Interviewer: The target is a RelE/ParE family toxin from a type II toxin-antitoxin system of Gammaproteobacteria, with this sequence: MTLLYTFHPLADAKQDEIWHYTYQQWGMQQADKYIDGLHAILQTVAENMKHPKVRSLPPEVTTGVFFVHYGKHYVFFRRAAEHLPEHIQVLTILHDNMDIPARVKEDLDALEQDWGDNFIHE

The starting binder is a nanobody: ELQLVESGGGLVQAGGSLTVSCAASGFRLRHRNMGWSRQAPGKERELVAYIYTDGSTYYEDTVKGRFTISRDNAKNTLYLQMNSLKPEDTAMYYCARSVGGPNNFQYWGQGTQVTVSG

In silico complex, binder last:
Amino acid sequence: MTLLYTFHPLADAKQDEIWHYTYQQWGMQQADKYIDGLHAILQTVAENMKHPKVRSLPPEVTTGVFFVHYGKHYVFFRRAAEHLPEHIQVLTILHDNMDIPARVKEDLDALEQDWGDNFIHE
Amino acid sequence: ELQLVESGGGLVQAGGSLTVSCAASGFRLRHRNMGWSRQAPGKERELVAYIYTDGSTYYEDTVKGRFTISRDNAKNTLYLQMNSLKPEDTAMYYCARSVGGPNNFQYWGQGTQVTVSG
Repeated sequence: MTLLYTFHPLADAKQDEIWHYTYQQWGMQQADKYIDGLHAILQTVAENMKHPKVRSLPPEVTTGVFFVHYGKHYVFFRRAAEHLPEHIQVLTILHDNMDIPARVKEDLDALEQDWGDNFIHE
Repeated sequence: ELQLVESGGGLVQAGGSLTVSCAASGFRLRHRNMGWSRQAPGKERELVAYIYTDGSTYYEDTVKGRFTISRDNAKNTLYLQMNSLKPEDTAMYYCARSVGGPNNFQYWGQGTQVTVSG
């Protein structure tokens, strides 16, 4: 079966951090439910990039990066290269209480320096 | 800390059955595509079975119908049930987590040895 979305290693690590924090605060059932919901919205977005909740970052920050708000987090992603089976790659996940413009720029700059095996440069 | 620990390997006679297990810590199996790979002496590591987050599965042709991958999300444990074992199934069996894309395995356990004698 082909997944319609994948995670950059940075975003994958953020997902683990979110689970652990939620587990510590509210227990396993809430942590699993929160991450299950994250995967559900990612599948929805991957099936329809024109979904009303999908927004684009301003071009002065970067081009080709989109985001959705889910729960207490902003989830940033880009379109996967057309030759790949997945439709989107999740780049990073940032909590609502962060300085989002500064932190998204910081994370995107780090991704450009990382020649990760599954990172797609478009 | 992310860890994958395999167990349950051993010596079994041809035609027999064996189940190997992989205990995961540091993450939830329910949120990751996972796999079992094996490596026989002098051979390259090969994918044996794969389970997606939605529970769907894939098997290498030589084990299809004999092997079953499954997971217990409550115990955070991955399983490979192996039936009708053959001497050519003798290998070190590795549990692996997919990271950064479909079928991209970057986290591996230490392996558990399965030896099938005629």

Where do they meet?

Designer: The structures and outcomes here are all model predictions, untested by experiment. Numbering runs sequentially along each chain rather than by an antibody scheme.

The nanobody faces an acidic, largely helical surface. Its R32 in CDR1 and R97 in CDR3 both form salt bridges with target D12 and D16, while its CDR1 residues R28, R30 and H31 gather around target D32 and D36. In CDR2, binder Y52 rests against M1 and L3 of the target's N-terminal loop. This design is the current lead until a candidate beats it.

Interviewer: What does F27M+G101Y do to the binder?

Designer: Predicted binding is weaker. Binder F27 in CDR1 only grazes target D16, as G101 in CDR3 does target T6. The candidate has no reliable pose, and such faint contacts don't explain the decline.

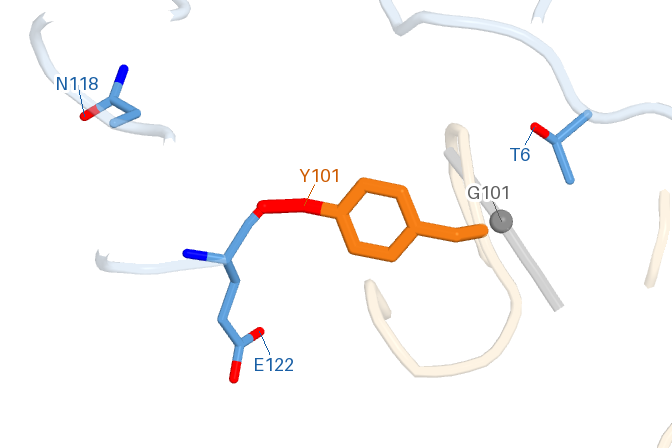
G101Y near target T6, N118 and E122, with the old side chain gray, the new one orange and target residues blue. Throughout, dashed lines are the polar contacts of just the one model drawn; the discussion ignores those that don't recur across predictions.

Interviewer: And R32Q?

Designer: It is inferior by the score. Binder R32 pairs with target D12 and D16 and hydrogen-bonds to target Q15. Glutamine can still form hydrogen bonds, yet the model cannot place this candidate confidently, suggesting that arginine's charge or reach matters.

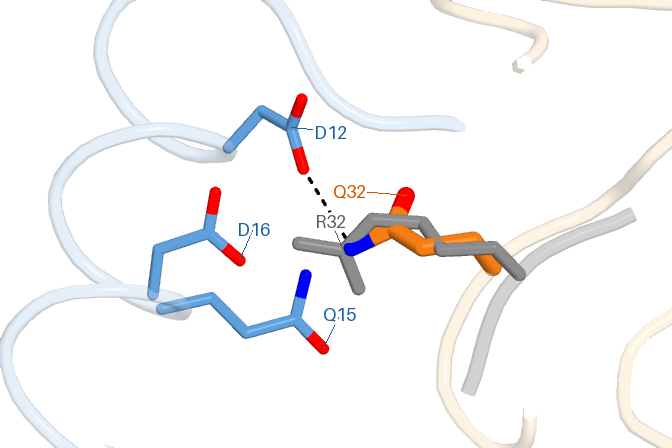
R32Q beside target D12, Q15 and D16.

Interviewer: How does R28W+Y52L fare?

Designer: Predicted binding weakens. Binder R28 lies against target W19 and M28 and forms a salt bridge with target D32, which tryptophan cannot do. Y52L also removes the ring beside target M1 and L3. The new pose is uncertain, and either substitution could be responsible.

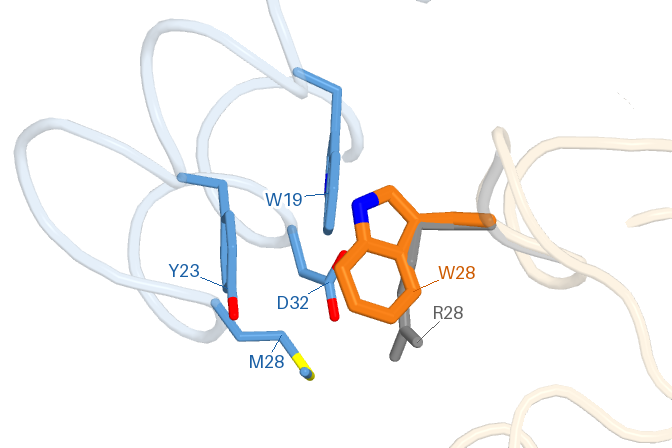
R28W laid onto the earlier design's pose, with target W19, Y23, M28 and D32.

Interviewer: What about R30S?

Designer: The candidate is inferior by the score. Binder R30 forms salt bridges with target D32 and D36. Serine is short and neutral, so it probably cannot replace them, though there is no dependable pose to inspect.

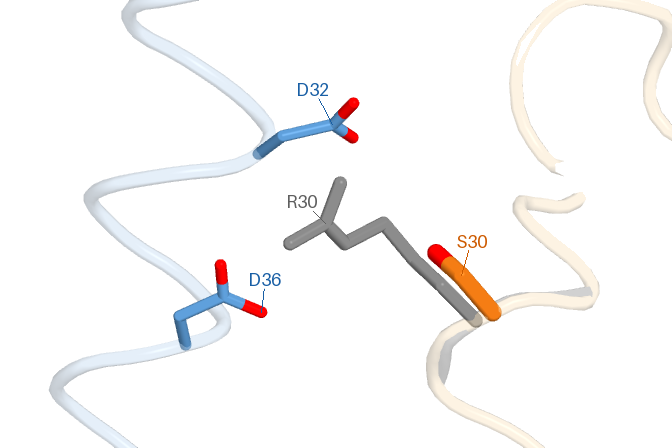
R30S overlaid on the earlier design's pose, with target D32 and D36.

Interviewer: And R30S+N104D?

Designer: Again, predicted binding is weaker than the current lead's. The same arginine is lost, while binder N104 in CDR3 has no consistent target contact to lose. The pose is unresolved, and the added aspartate does not rescue R30S.

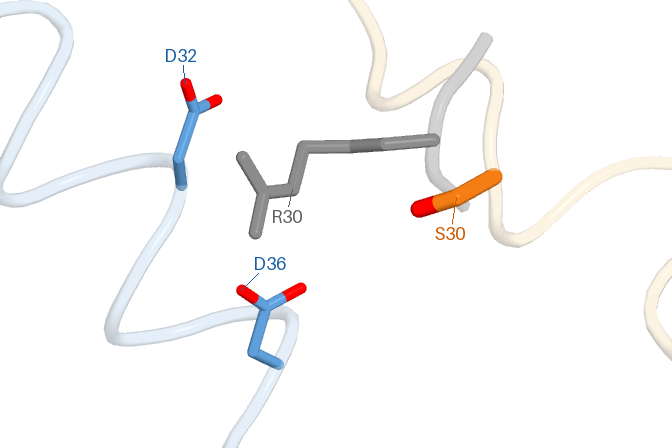
R30S with target D32 and D36.

Interviewer: What happens with G100F?

Designer: By the score, it is inferior. Binder G100 in CDR3 just brushes target T6 and F7. Phenylalanine might crowd that strand or restrict a loop that needs glycine's flexibility, but without a trustworthy pose both are conjecture.

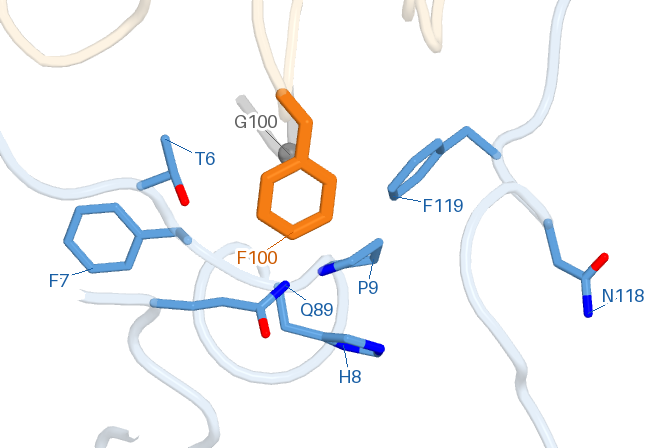
G100F among target T6, F7, H8 and P9.

Interviewer: How about R30H?

Designer: It gives weaker predicted binding, with an uncertain placement. Histidine is shorter than arginine and mostly uncharged at neutral pH. As with serine, the likely problem is losing a long, positive partner for target D32 and D36.

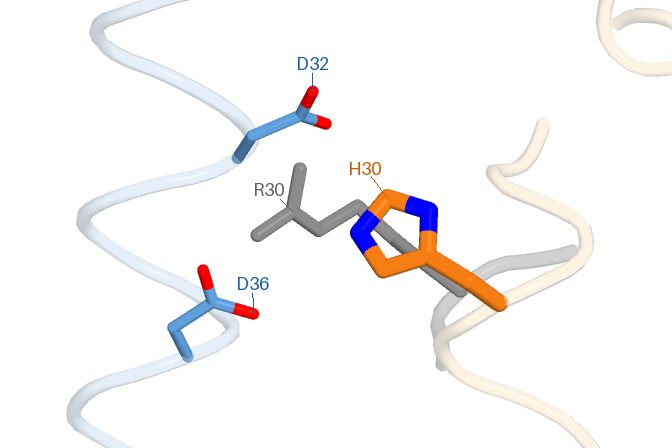
R30H facing target D32 and D36.

Interviewer: What comes of F27N+G100S?

Designer: This pair is inferior by the score. Both original residues make only marginal contact, and the candidate cannot be positioned reliably. The contacts offer no explanation, although a change in loop shape is possible.

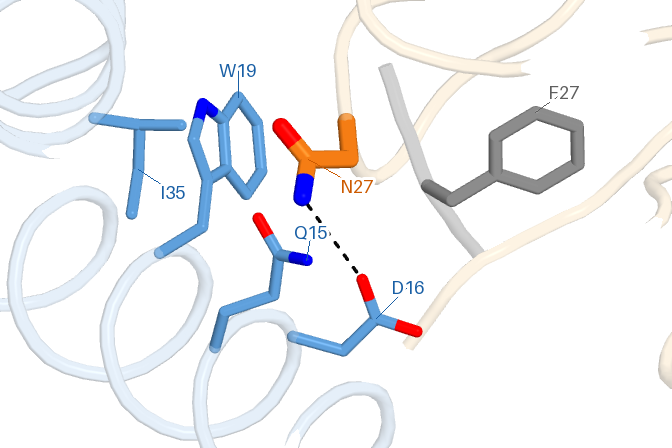
F27N near target Q15, D16, W19 and I35.

Interviewer: And R30N+Q106Y?

Designer: Predicted binding is weaker, and no clear pose emerges. Binder Q106 in CDR3 has no stable target partner, while asparagine at 30 removes the charge facing target D32 and D36. That fits the other R30 substitutions, but Q106Y could contribute.

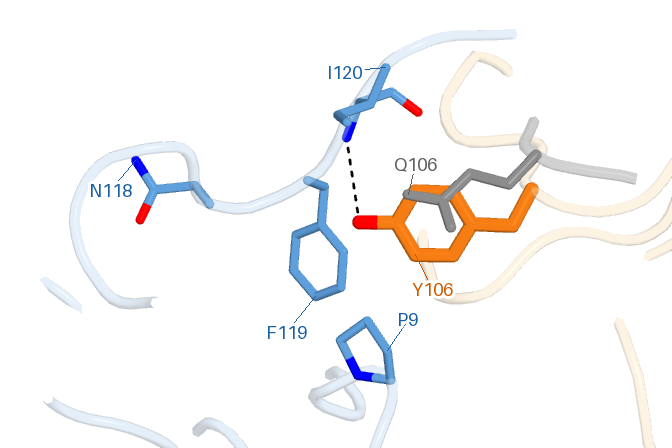
Q106Y with target P9, N118, F119 and I120.

Interviewer: What does T53I do?

Designer: It is superior by the score and becomes the current lead. In CDR2, binder T53 scarcely reaches target L3, whereas isoleucine nestles against target L3 and H39. A larger, nonpolar side chain seems to fill that spot better. Its neighbours also gain contacts: binder Y52 meets target T2, and binder S56 hydrogen-bonds to the backbone of target M1.

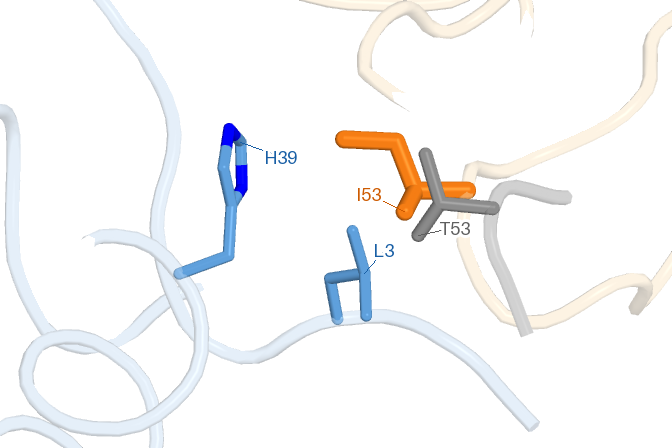
T53I beside target L3 and H39.

Interviewer: With T53I in place, what about R30S?

Designer: Predicted binding is much weaker, with no credible pose. The added CDR2 contacts apparently cannot make up for removing this arginine from the acidic patch.

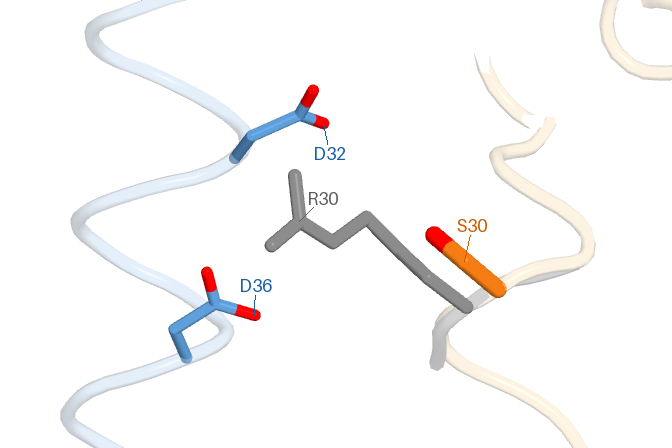
R30S next to target D32 and D36.

Interviewer: How does G26L+F27N compare?

Designer: It is inferior to the current lead by the score. In CDR1, binder G26 hydrogen-bonds through its backbone to target H20, and F27 skims target D16. Leucine retains the backbone groups, but the pose is too uncertain to show whether the bond survives, and neither substitution is isolated.

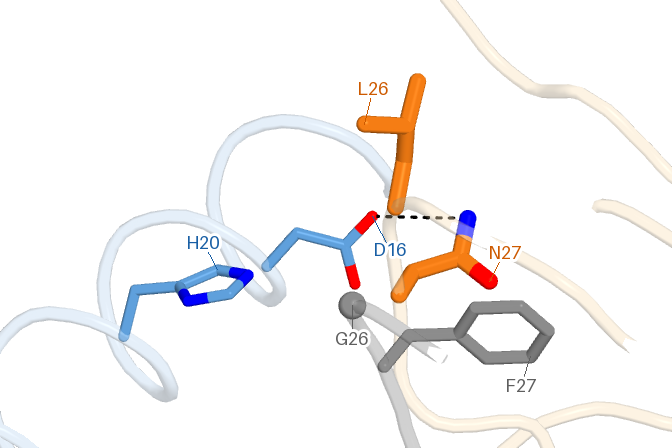
G26L+F27N near target D16 and H20.

Interviewer: And R32N+N33D?

Designer: Weaker binding is predicted. Binder R32 loses the charge that pairs with target D12 and D16, while neighbouring N33, only lightly touching target L3, turns acidic. Both plausibly suit a negative surface less well, though the new contacts cannot be read with confidence.

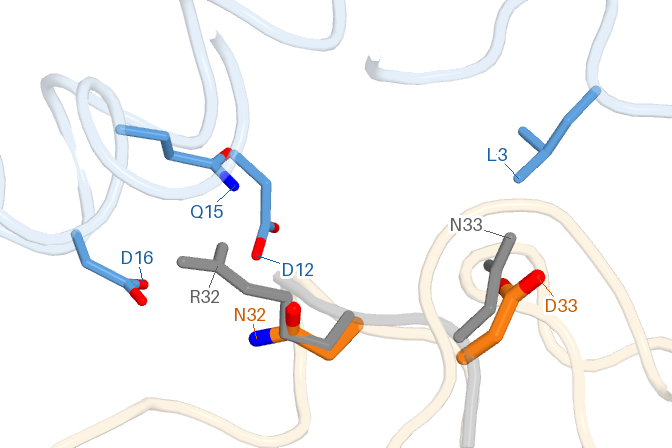
R32N+N33D with target L3, D12, Q15 and D16.

Interviewer: What about F27I+S56W?

Designer: By the score, the candidate is inferior. Binder S56 sits against target M1 and bonds to its backbone, where bulky tryptophan may not fit. However, F27I also removes a ring from CDR1, and the pose is undetermined, so the cause stays open.

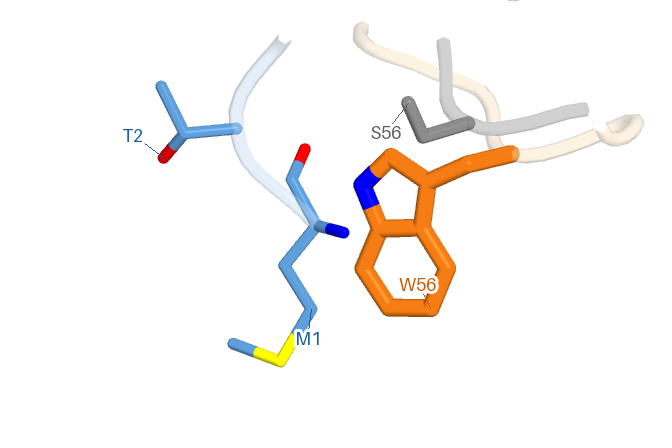
S56W beside target M1 and T2.

Interviewer: How does H31M turn out?

Designer: It is far inferior by the score. Binder H31 leans on target D32 and I35, and hydrogen-bonds to target D36 and the backbone of target D32. Methionine offers nonpolar contact but little hydrogen bonding, which may explain the drop. The model settles on no firm pose.

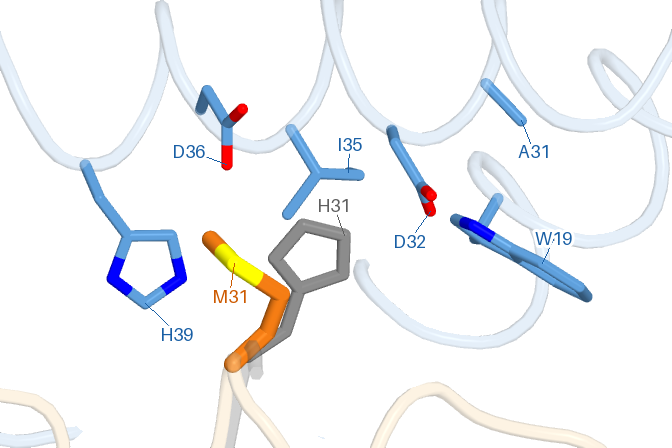
H31M among target W19, A31, D32, I35, D36 and H39.

Interviewer: And V99Y?

Designer: Predicted binding is much stronger, so V99Y joins T53I in the current lead. In CDR3, binder V99 contacts only target P9. Tyrosine lies against target P9 and D12, and its backbone hydrogen-bonds to that of target F7. Aromatic rings often sit well against proline, and this one may hold the loop where the backbones can pair.

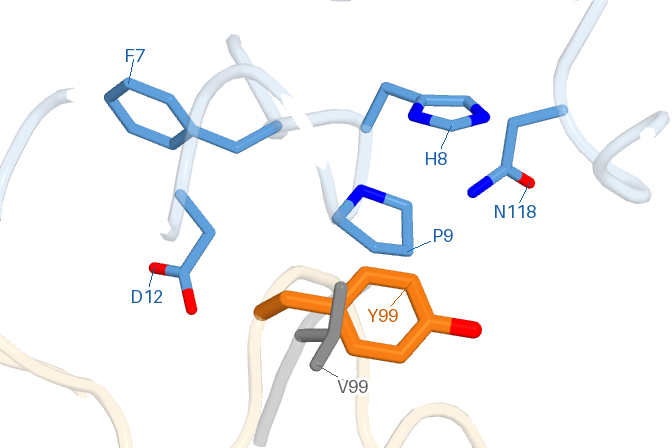
V99Y with target F7, H8, P9, D12 and N118.

Interviewer: What happens with D54V?

Designer: It is far inferior by the score. Binder D54 in CDR2 touches target M1 and L3, but valine keeps only M1. Elsewhere, binder R30 regains a salt bridge to target D32, while binder H31 loses its bond to that residue's backbone. A branched, nonpolar side chain may suit this turn poorly, though the contacts don't fully explain so large a fall.

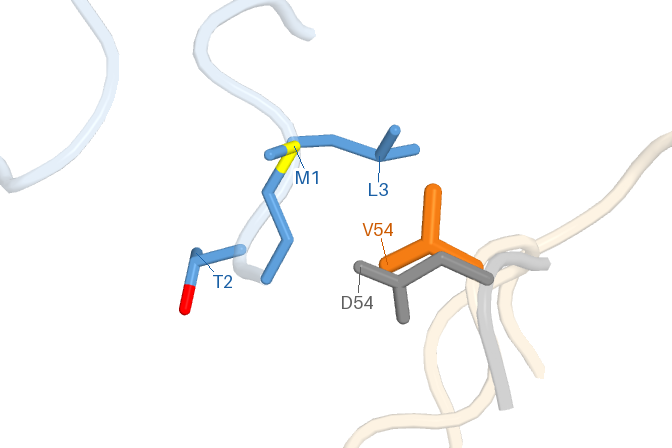
D54V near target M1, T2 and L3.

Interviewer: How about R32N+Y99W?

Designer: Predicted binding is much weaker, and the placement is unreliable. The binder gives up R32's salt bridges to target D12 and D16, and swaps the tyrosine against target P9 and D12 for a larger ring system. R32Q makes the lost arginine a suspect, but tryptophan's own effect is unknown.

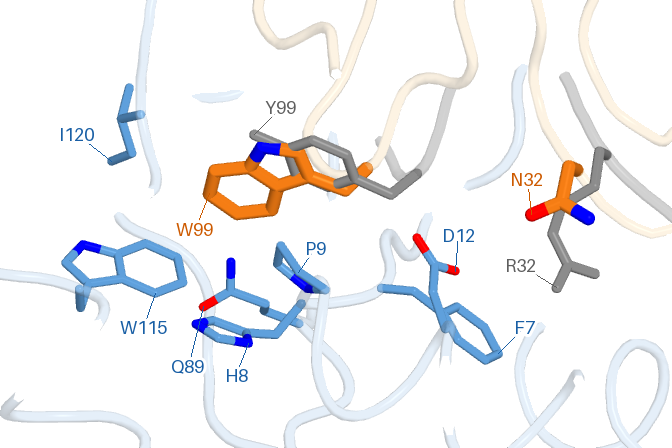
R32N+Y99W with target F7, H8, P9 and D12.

Interviewer: And G26Y+D54N?

Designer: The pair is superior by the score, and both are kept. Binder Y26 preserves the backbone bond to target H20 and adds contact with target D16 and H20, using surface that glycine lacks. Binder N54 stays against target L3 and hydrogen-bonds to the backbone of target M1. Asparagine resembles aspartate in shape but can donate a hydrogen bond, which may help. Either substitution, or both, could supply the gain.

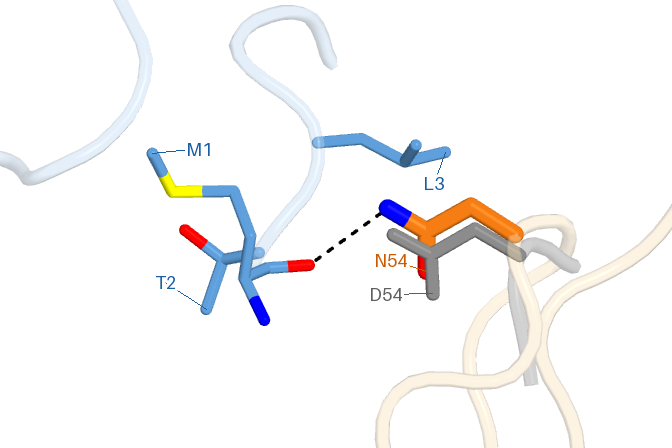
D54N beside target M1, T2 and L3.

Interviewer: Which design is best overall?

Designer: The one carrying G26Y+T53I+D54N+V99Y. Its predicted binding is much stronger than the starting design's, and its interface is modelled with confidence. Its sequence is: ELQLVESGGGLVQAGGSLTVSCAASYFRLRHRNMGWSRQAPGKERELVAYIYINGSTYYEDTVKGRFTISRDNAKNTLYLQMNSLKPEDTAMYYCARSYGGPNNFQYWGQGTQVTVSG

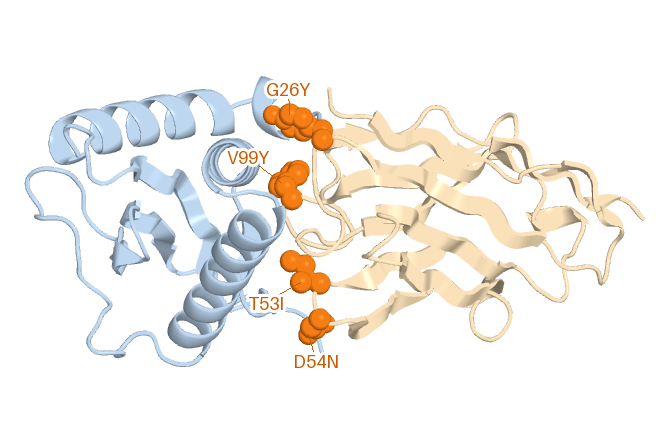
The whole final complex, with the target pale blue, the binder pale orange and side chains that differ from the start as orange spheres.

Interviewer: What does this target want from a binder?

Designer: The predictions favor long, positive side chains facing its acids: binder R32 and R97 at target D12 and D16, and binder R28 and R30 at target D32 and D36, with H31 supplying hydrogen bonds alongside. Single substitutions support R30, H31 and R32, whereas the case for R28 and R97 rests mainly on contacts.

Around that core, they favor nonpolar isoleucine at binder 53 against target L3 and H39, and tyrosine at binder 99 against target P9. More tentatively, they favor tyrosine at binder 26 and small polar residues at 54 and 56 that bond to the backbone of target M1.

They disfavor neutralizing the CDR1 arginines, or giving the binder methionine at 31, valine at 54 or phenylalanine at 100. Every candidate replacing binder F27 also falls behind, though always with a second substitution, so a residue with little target contact is not necessarily free to change.